# Reshaping an antibody against a hemerythrin-like protein

The starting design was an antibody Fv that had no well-defined position on its target, a hemerythrin-like metal-binding protein from Pseudodesulfovibrio. All structures and binding outcomes described here were computed, not measured.

Target sequence: MGLIDWDETMSVGVEEIDIQHRQLILLVNESYEALQRHDEDKIPALLEKMKEYAAVHFETEESYMKRNNYPGLEAHKLKHVRFKKDVEEFQQKKYEKTNLSKLFVYLSRWLTRHIMDEDKRYTVYMRSKA

Starting design: VH: EVQLVESGGGLVQPGGSLRLSCAASGFTFSRYTMHWVRQATGKGLEWVSGILPLGGTFYPDSVKGRFTISRENAKNSLYLQMNSLRAGDTAVYYCARDEADEDLPGIIMDVWGQGTTVTVSS VL: DIQMTQSPSTLSASVGDRVTITCRASQSIDDELAWYQQKPGKAPKLLIYKASNLQSGVPSRFSGSGSGTEFTLTISSLQPDDFATYYCKQDLLPPTFGQGTKVEIK

The two are predicted to dock like this:
């Protein structure tokens, strides 16, 4: 059982973005499963993969918003920057179970808000222009 | 006004099952992590389950495998399916909203319902 | 799991008294601690989050302090509405509560 289970209510209506959201969820879930199995040695590499994919995903979203003149682009970019900084701060702490528990609660909440609120807001805006 | 209203409590025999419901109103339910917390008569509080907005679930060892938390975001409803009930599960069960977001990591239960009573007795 | 130990278990006090309740964690939890108030027959109410931040609508006579393993809830001047049971809770997964401190009228 994953930390986050995809369902269709999470779709933002843009196929490339939905595919990337599913992949980001898979990476987060893989890292969480490693914690549950006491395979903590694997978590640093998995979190680096998650960070790298998140950067690719953020570039895709920001390009989409820019091409479509989304007025909330700069505010959205700031949330992406804050995510990167927060994950790096968690990584600076040792990979103890207490710190990892905080990180996975943070990731799950951030992804939920990112997908269900922030990303839906811009895709709703884009549809109103069509 | 933010409200949580629990229901479904009652008297059940050991080994039995019961399903609790929590109706939420006054906030965007789908954005919040939700929890069940229980309290035996004259005792302290014990967290028994949590569920993330997108469906990830958490359980302490005391209920893992016996309790299942779920939610229906479209109905603003949270559920707790309790199976294989024991006398030690007798308590008031509270539904609680988790206020924490990306700026406040951790589990912070800011809104609670008034609870529903489960009695497990032969 | 992280165990939370409160002291005292029961405290008798008069209106106007300064009341101090202590909570100890079995391992460091940084500032990830909340305080709750519960009156008989009622649900808990959040007072303090992240060790020292006052929840909206909570009177300023309540304050929290501490970090790491030692935490304190202080009521600067006890009021009639403050006779209740107080719980600390650590905010990590799985969250755990202290056993409670009952504040009674003297």

Residues are numbered sequentially along each chain, without an antibody numbering scheme. Each round mutated the best design so far, called the reference, and was compared with it.

## The heavy-chain loops and their light-chain neighbours

Round 1 made heavy-chain L52Y + P53Y + G56L + I107Q, and predicted affinity decreased. The set added bulk to CDR-H2 and a polar group to CDR-H3. Neither design could be placed reliably, so contacts could not explain the result.

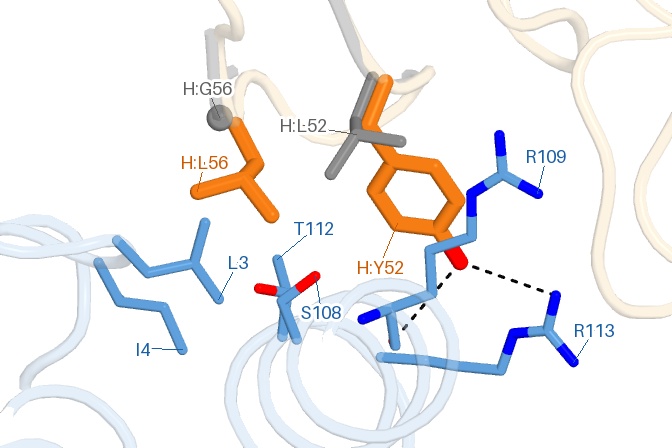
Heavy-chain G56L and L52Y near target L3, I4, S108 and T112, with the old binder laid onto the new pose (old side chains gray, new ones orange, target residues blue). Dashes in these pictures mark polar contacts in a single prediction; the text follows the consensus of the predictions, so the two can differ.

In round 2, heavy-chain D98N came out behind in the prediction. It removed a negative charge from CDR-H3 with little change in shape, and the pose remained uncertain.

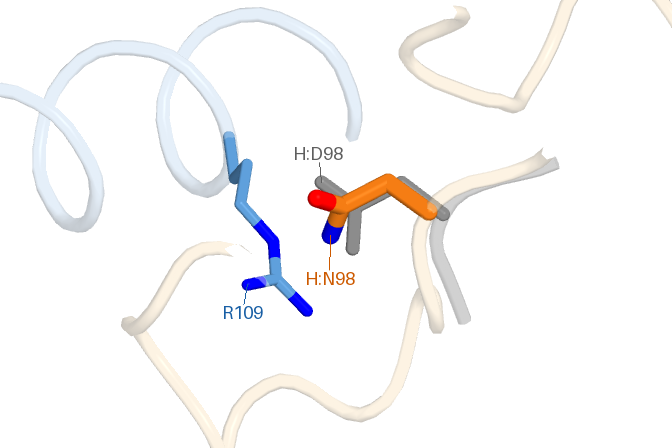
Heavy-chain D98N with target R109.

Round 3 combined heavy-chain L52F + L54S + P105L with light-chain D30T. Predicted affinity increased, a credible pose emerged, and this design became the reference. In CDR-H2, heavy-chain F52 lay against target L3, V105 and S108. Heavy-chain S54 touched target I4, hydrogen-bonded to target S108 and the L3 backbone, and paired its own backbone with that of target D5.

In CDR-H3, heavy-chain L105 nestled against target F90, K102 and Y106, while light-chain T30 only grazed target T98 and K102. The phenylalanine and leucine plausibly supplied two hydrophobic anchors, although this round isolated none of the mutations.

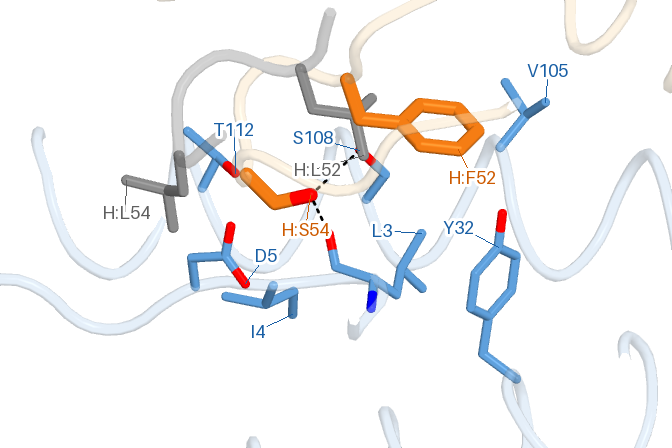
Heavy-chain L54S and L52F among target L3, I4, D5, V105 and S108.

Round 4 tried light-chain L93I in CDR-L3, which came out ahead in the prediction and was kept. Both residues hydrogen-bonded to target S101 through their backbone, so the contacts did not explain the preference.

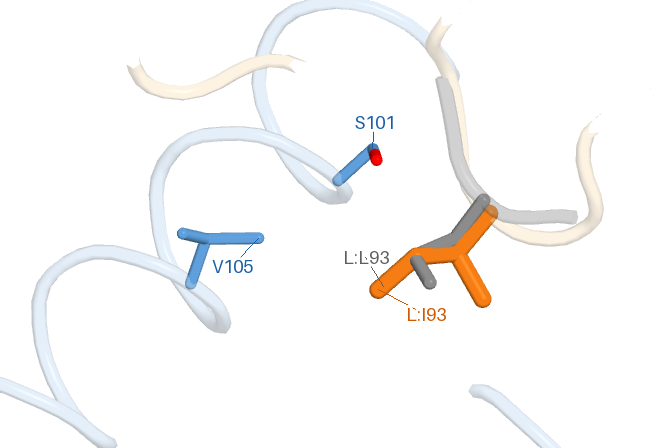
Light-chain L93I beside target S101 and V105.

## CDR-H2 at the target's N-terminus and CDR-H3 on its helices

With heavy-chain S54N + T57Q + L105I and light-chain I29F in round 5, predicted affinity decreased sharply. The antibody also lost its defined pose. Heavy-chain S54 and L105 had been well engaged, whereas heavy-chain T57 and light-chain I29 had only brushed the target. Disturbing the first pair might have been responsible, but so might the added bulk in the second.

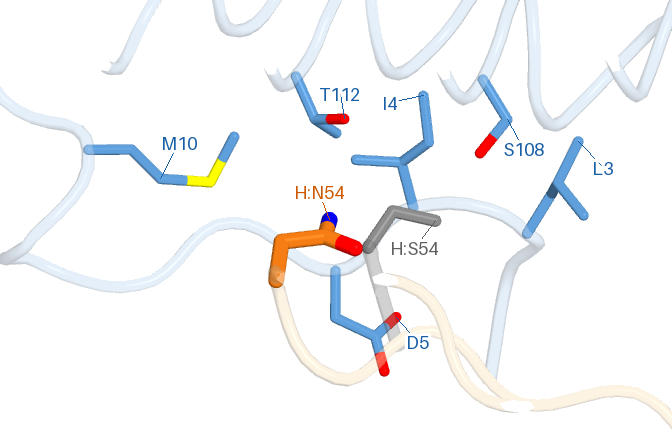
Heavy-chain S54N near target L3, I4, D5 and S108.

Heavy-chain F52N, tested alone in round 6, came out far behind in the prediction, and no reliable pose remained. A small polar amide probably could not replace the broad nonpolar face that the ring had offered to target L3, V105 and S108.

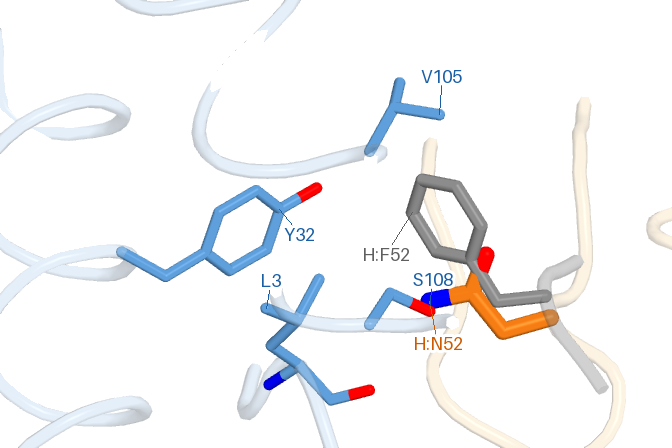
Heavy-chain F52N laid onto the earlier design's pose, with target L3, Y32, V105 and S108.

Round 7 introduced heavy-chain L105Q, and predicted affinity fell steeply. Leucine had rested against target F90, K102 and Y106, but with glutamine the antibody's position became uncertain. This particular reference appeared to depend on that nonpolar contact.

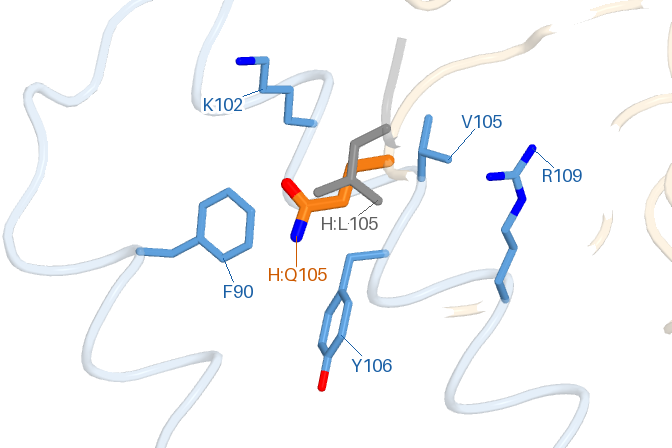
Heavy-chain L105Q facing target F90, K102 and Y106.

In round 8, heavy-chain L105Y came out far behind in the prediction. Tyrosine kept all of leucine's partners and also reached target V105, so lost contacts did not account for the decrease. The larger, rigid ring may have fitted poorly: touching more residues need not mean fitting them better.

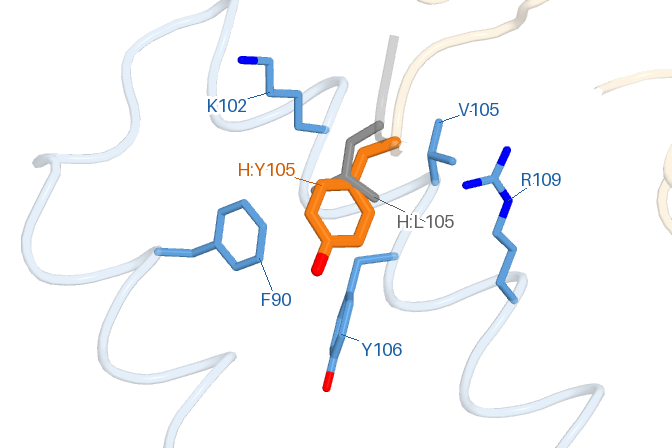
Heavy-chain L105Y with target F90, K102, V105 and Y106.

Round 9 made heavy-chain S54L, restoring the starting residue. Predicted affinity increased greatly, giving a new reference. Serine's hydrogen bonds to target L3 and S108 disappeared, but leucine kept the backbone pairing with target D5 and extended its packing from target I4 to M10, T112 and M116. Nearby, heavy-chain F52 gained contact with target Y32, and heavy-chain P53 with target T112.

Covering this largely nonpolar patch was probably worth more than serine's hydrogen bonds, which must compete with water. The reversal also showed that a favourable set of mutations, like that of round 3, can carry a member worth undoing.

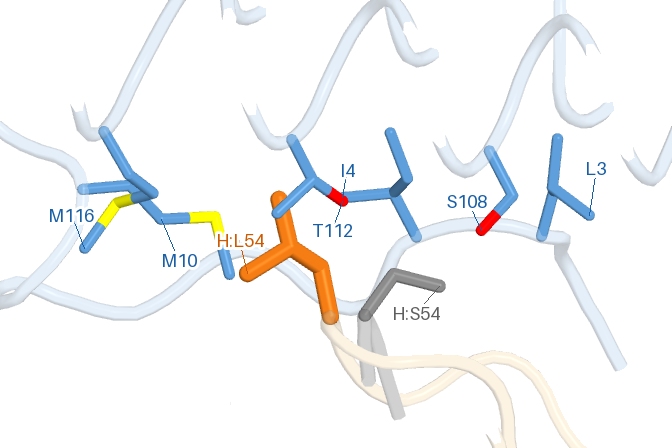
Heavy-chain S54L among target I4, M10, T112 and M116.

Round 10 repeated heavy-chain L105Q on this reference, and predicted affinity was essentially unchanged, so leucine stayed. Glutamine contacted target F90 and K102, where leucine had been touching K102 and Y106. Heavy-chain R31 gained contacts with target M116 and D117, including a hydrogen bond to the M116 backbone. Target K102 lost its salt bridge to light-chain E32, but also its closeness to the like-charged light-chain K50.

These shifts may have cancelled out. The contrast with round 7 suggested that heavy-chain L54 steadied the complex enough to tolerate a polar residue at the CDR-H3 anchor.

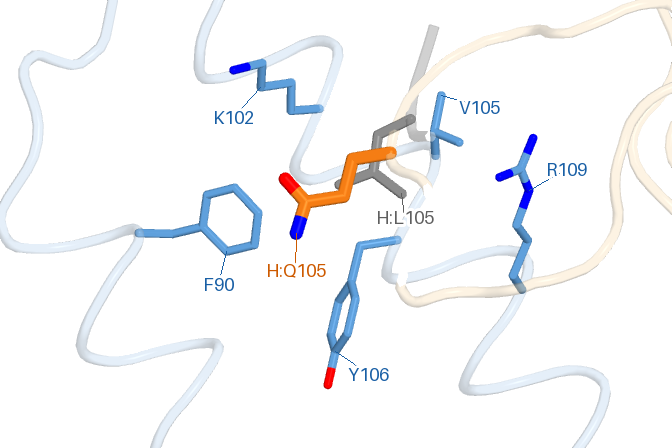
Heavy-chain L105Q beside target F90, K102, Y106 and R109.

## CDR-L3 and the rim of CDR-H2

Round 11 joined heavy-chain P53K + L105I to light-chain T30M + L92R, and the design came out far behind in the prediction. It no longer had a settled pose. Previously, heavy-chain P53 had met target T112, heavy-chain L105 had met target K102 and Y106, and both light-chain residues had touched target T98. New positive charges may have suited a face bearing target K102, R109 and R113 poorly, though no single mutation could be blamed.

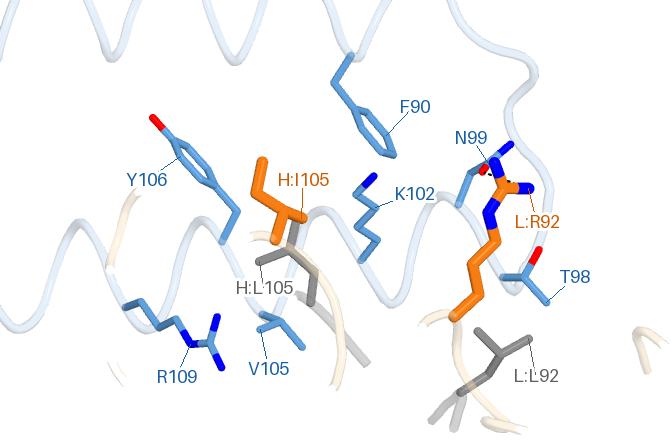
Heavy-chain L105I and light-chain L92R near target F90, T98, K102 and Y106.

Heavy-chain T57Y decreased predicted affinity in round 12. Threonine had skimmed target M1, G2, Y32 and Q36, whereas tyrosine leaned on M1 alone. The salt bridge from heavy-chain E102 to target R113 was also lost, and contact with the tip of the target's chain was probably poor compensation.

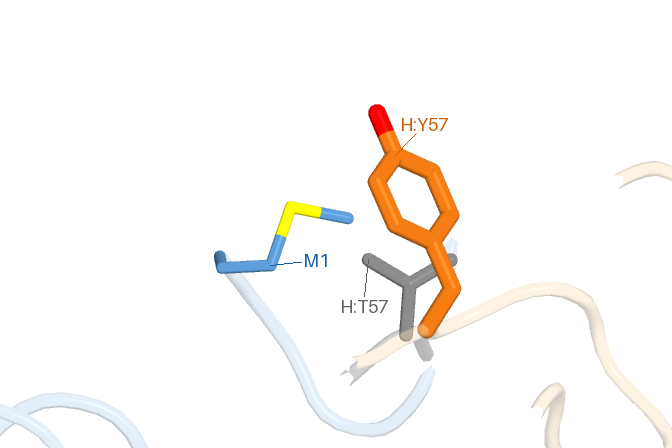
Heavy-chain T57Y with target M1.

Light-chain L92F increased predicted affinity in round 13 and was carried forward. Phenylalanine preserved leucine's contacts with target T98 and S101 and added target K102, whose long hydrocarbon stem can suit an aromatic ring. Heavy-chain T57 also gained a backbone hydrogen bond to target Y32. Either gain could have contributed.

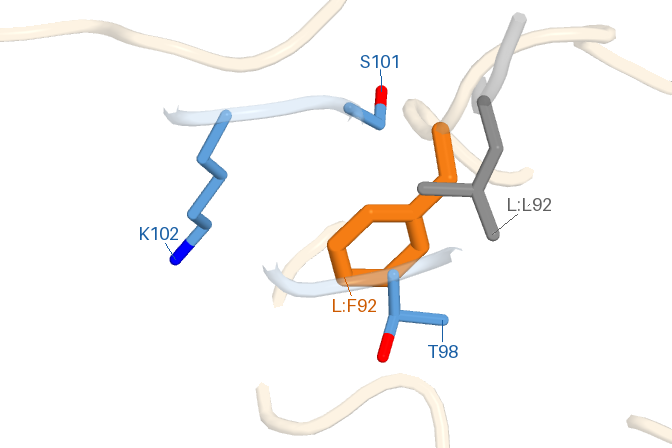
Light-chain L92F beside target T98, S101 and K102.

## The loops around target Y32 and R109

Round 14 made heavy-chain L54T + G56S + D101S together with light-chain I93L, and predicted affinity decreased greatly. Heavy-chain residue 54 left target I4, D5, M10 and T112 for S108 and L111. Heavy-chain residue 56 exchanged its backbone pairing with target L3 for a hydrogen bond to target N29 and contact with Y32. The other mutated positions kept their backbone bonds.

Elsewhere, heavy-chain F52 lost target L3, and heavy-chain A100 lost its bond to target R113. New packing of heavy-chain F58 against target Y32 and a salt bridge from heavy-chain D98 to target R109 did not make up the difference. The likeliest cost was the release of the target's N-terminal loop by CDR-H2.

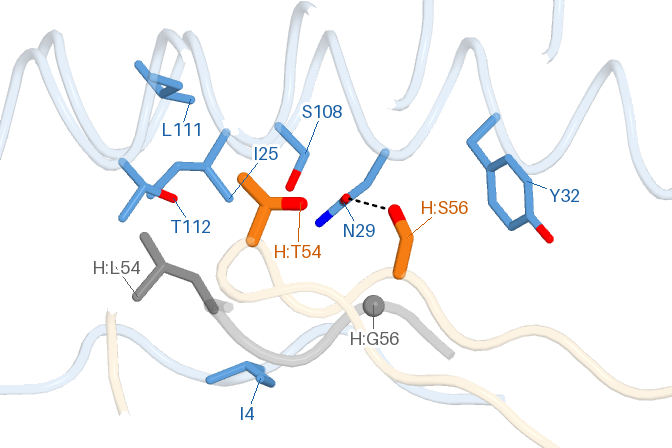
Heavy-chain L54T and G56S with target N29, Y32, S108 and L111.

In round 15, heavy-chain R31T + F58L + A100L + L104K came out far behind in the prediction. Heavy-chain L58 and L100 gained packing against target Y32 and R109 respectively, as did light-chain I93 against target S101, and the backbone bonds at heavy-chain positions 100 and 104 survived. However, heavy-chain T31 made no lasting contact where arginine had formed a salt bridge with target D117. That loss, or the new lysine's charge near target R109, may have outweighed the extra packing.

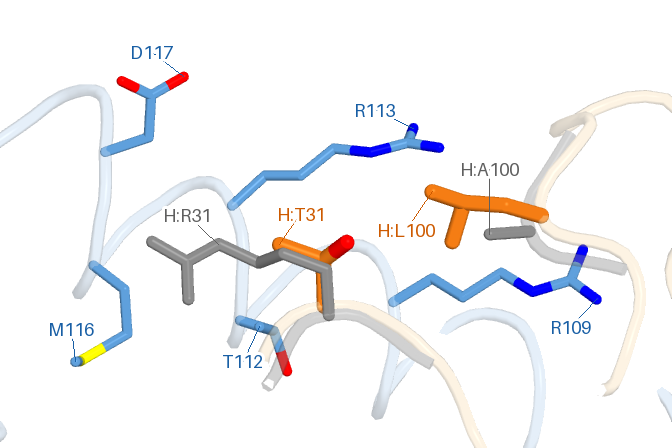
Heavy-chain A100L and R31T near target R109, R113 and D117.

With light-chain I93Q in round 16, predicted affinity decreased. Glutamine retained the backbone bond to target S101 and both touched and hydrogen-bonded to target Y32, but heavy-chain T57 lost its own bond to that tyrosine. The mutation seemed to trade one hydrogen bond for another while adding the cost of removing water from an amide.

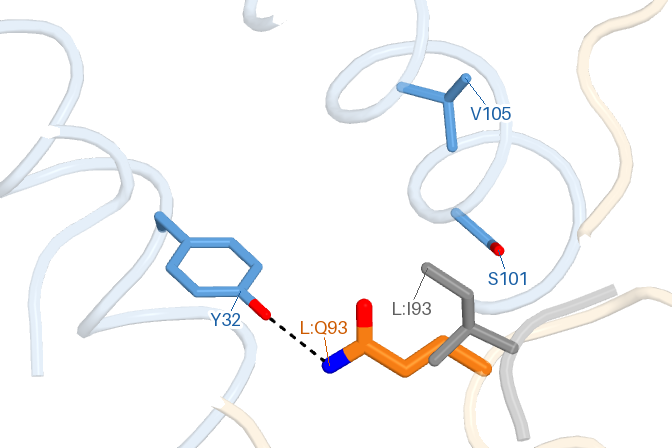
Light-chain I93Q with target Y32, S101 and V105.

Round 17 tested heavy-chain I107P, which came out far behind in the prediction. Isoleucine had made only glancing contact with target V105, yet its replacement left no dependable pose. Proline restricts the backbone and lacks an amide hydrogen, so it may have distorted CDR-H3.

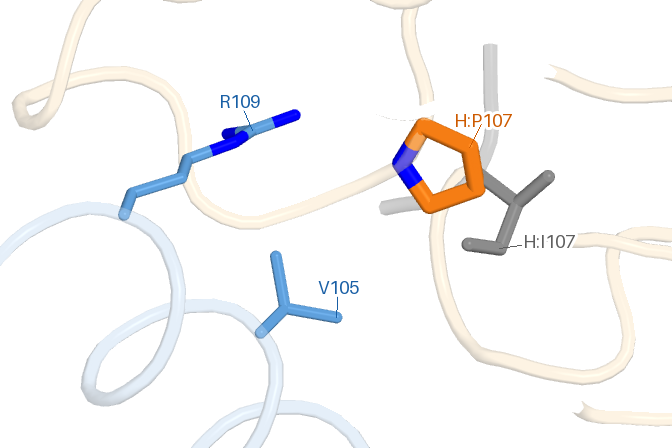
Heavy-chain I107P near target V105 and R109.

## The whole interface

The best design was the reference from round 13, carrying heavy-chain L52F + P105L and light-chain D30T + L92F + L93I. Its predicted affinity was far higher than that of the starting design, and its interface was modelled with confidence.

Final design: VH: EVQLVESGGGLVQPGGSLRLSCAASGFTFSRYTMHWVRQATGKGLEWVSGIFPLGGTFYPDSVKGRFTISRENAKNSLYLQMNSLRAGDTAVYYCARDEADEDLLGIIMDVWGQGTTVTVSS VL: DIQMTQSPSTLSASVGDRVTITCRASQSITDELAWYQQKPGKAPKLLIYKASNLQSGVPSRFSGSGSGTEFTLTISSLQPDDFATYYCKQDFIPPTFGQGTKVEIK

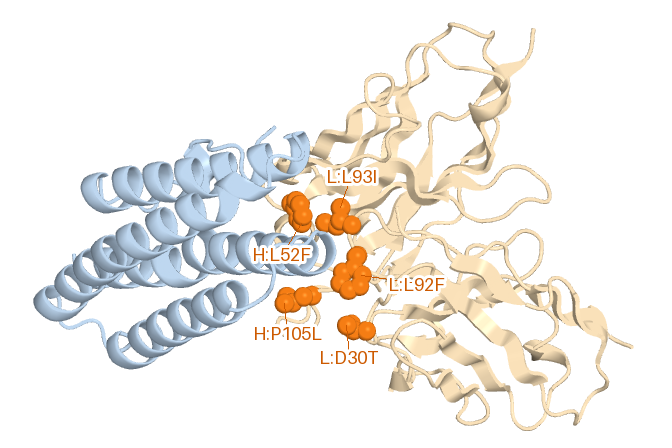
The final complex, with the target pale blue, the antibody pale orange and side chains that differ from the start shown as orange spheres.

Against this target, the predictions favoured hydrophobic side chains where the N-terminal loop meets the helices: phenylalanine at heavy-chain 52 against target L3, Y32, V105 and S108, and leucine at heavy-chain 54 against target I4, M10 and T112. At heavy-chain 105, leucine suited target F90, K102 and Y106, and glutamine matched it only with heavy-chain L54 present. The light chain did best with phenylalanine at 92 and isoleucine at 93.

Polar contacts surrounded these positions in the model. Heavy-chain R31, heavy-chain E102 and light-chain E32 supplied opposite charges to target D117, R113 and K102 respectively, although none was mutated alone. The CDR-H2 backbone paired with target L3 and D5, and the CDR-H3 backbone held target R109 and R113.

The predictions disfavoured small polar residues at heavy-chain 52 and 54, tyrosine at heavy-chain 57 and 105, proline at heavy-chain 107 and glutamine at light-chain 93. Less directly, they argued against adding positive charge near the target's basic residues, and against gaining new contacts at the expense of existing backbone bonds and salt bridges.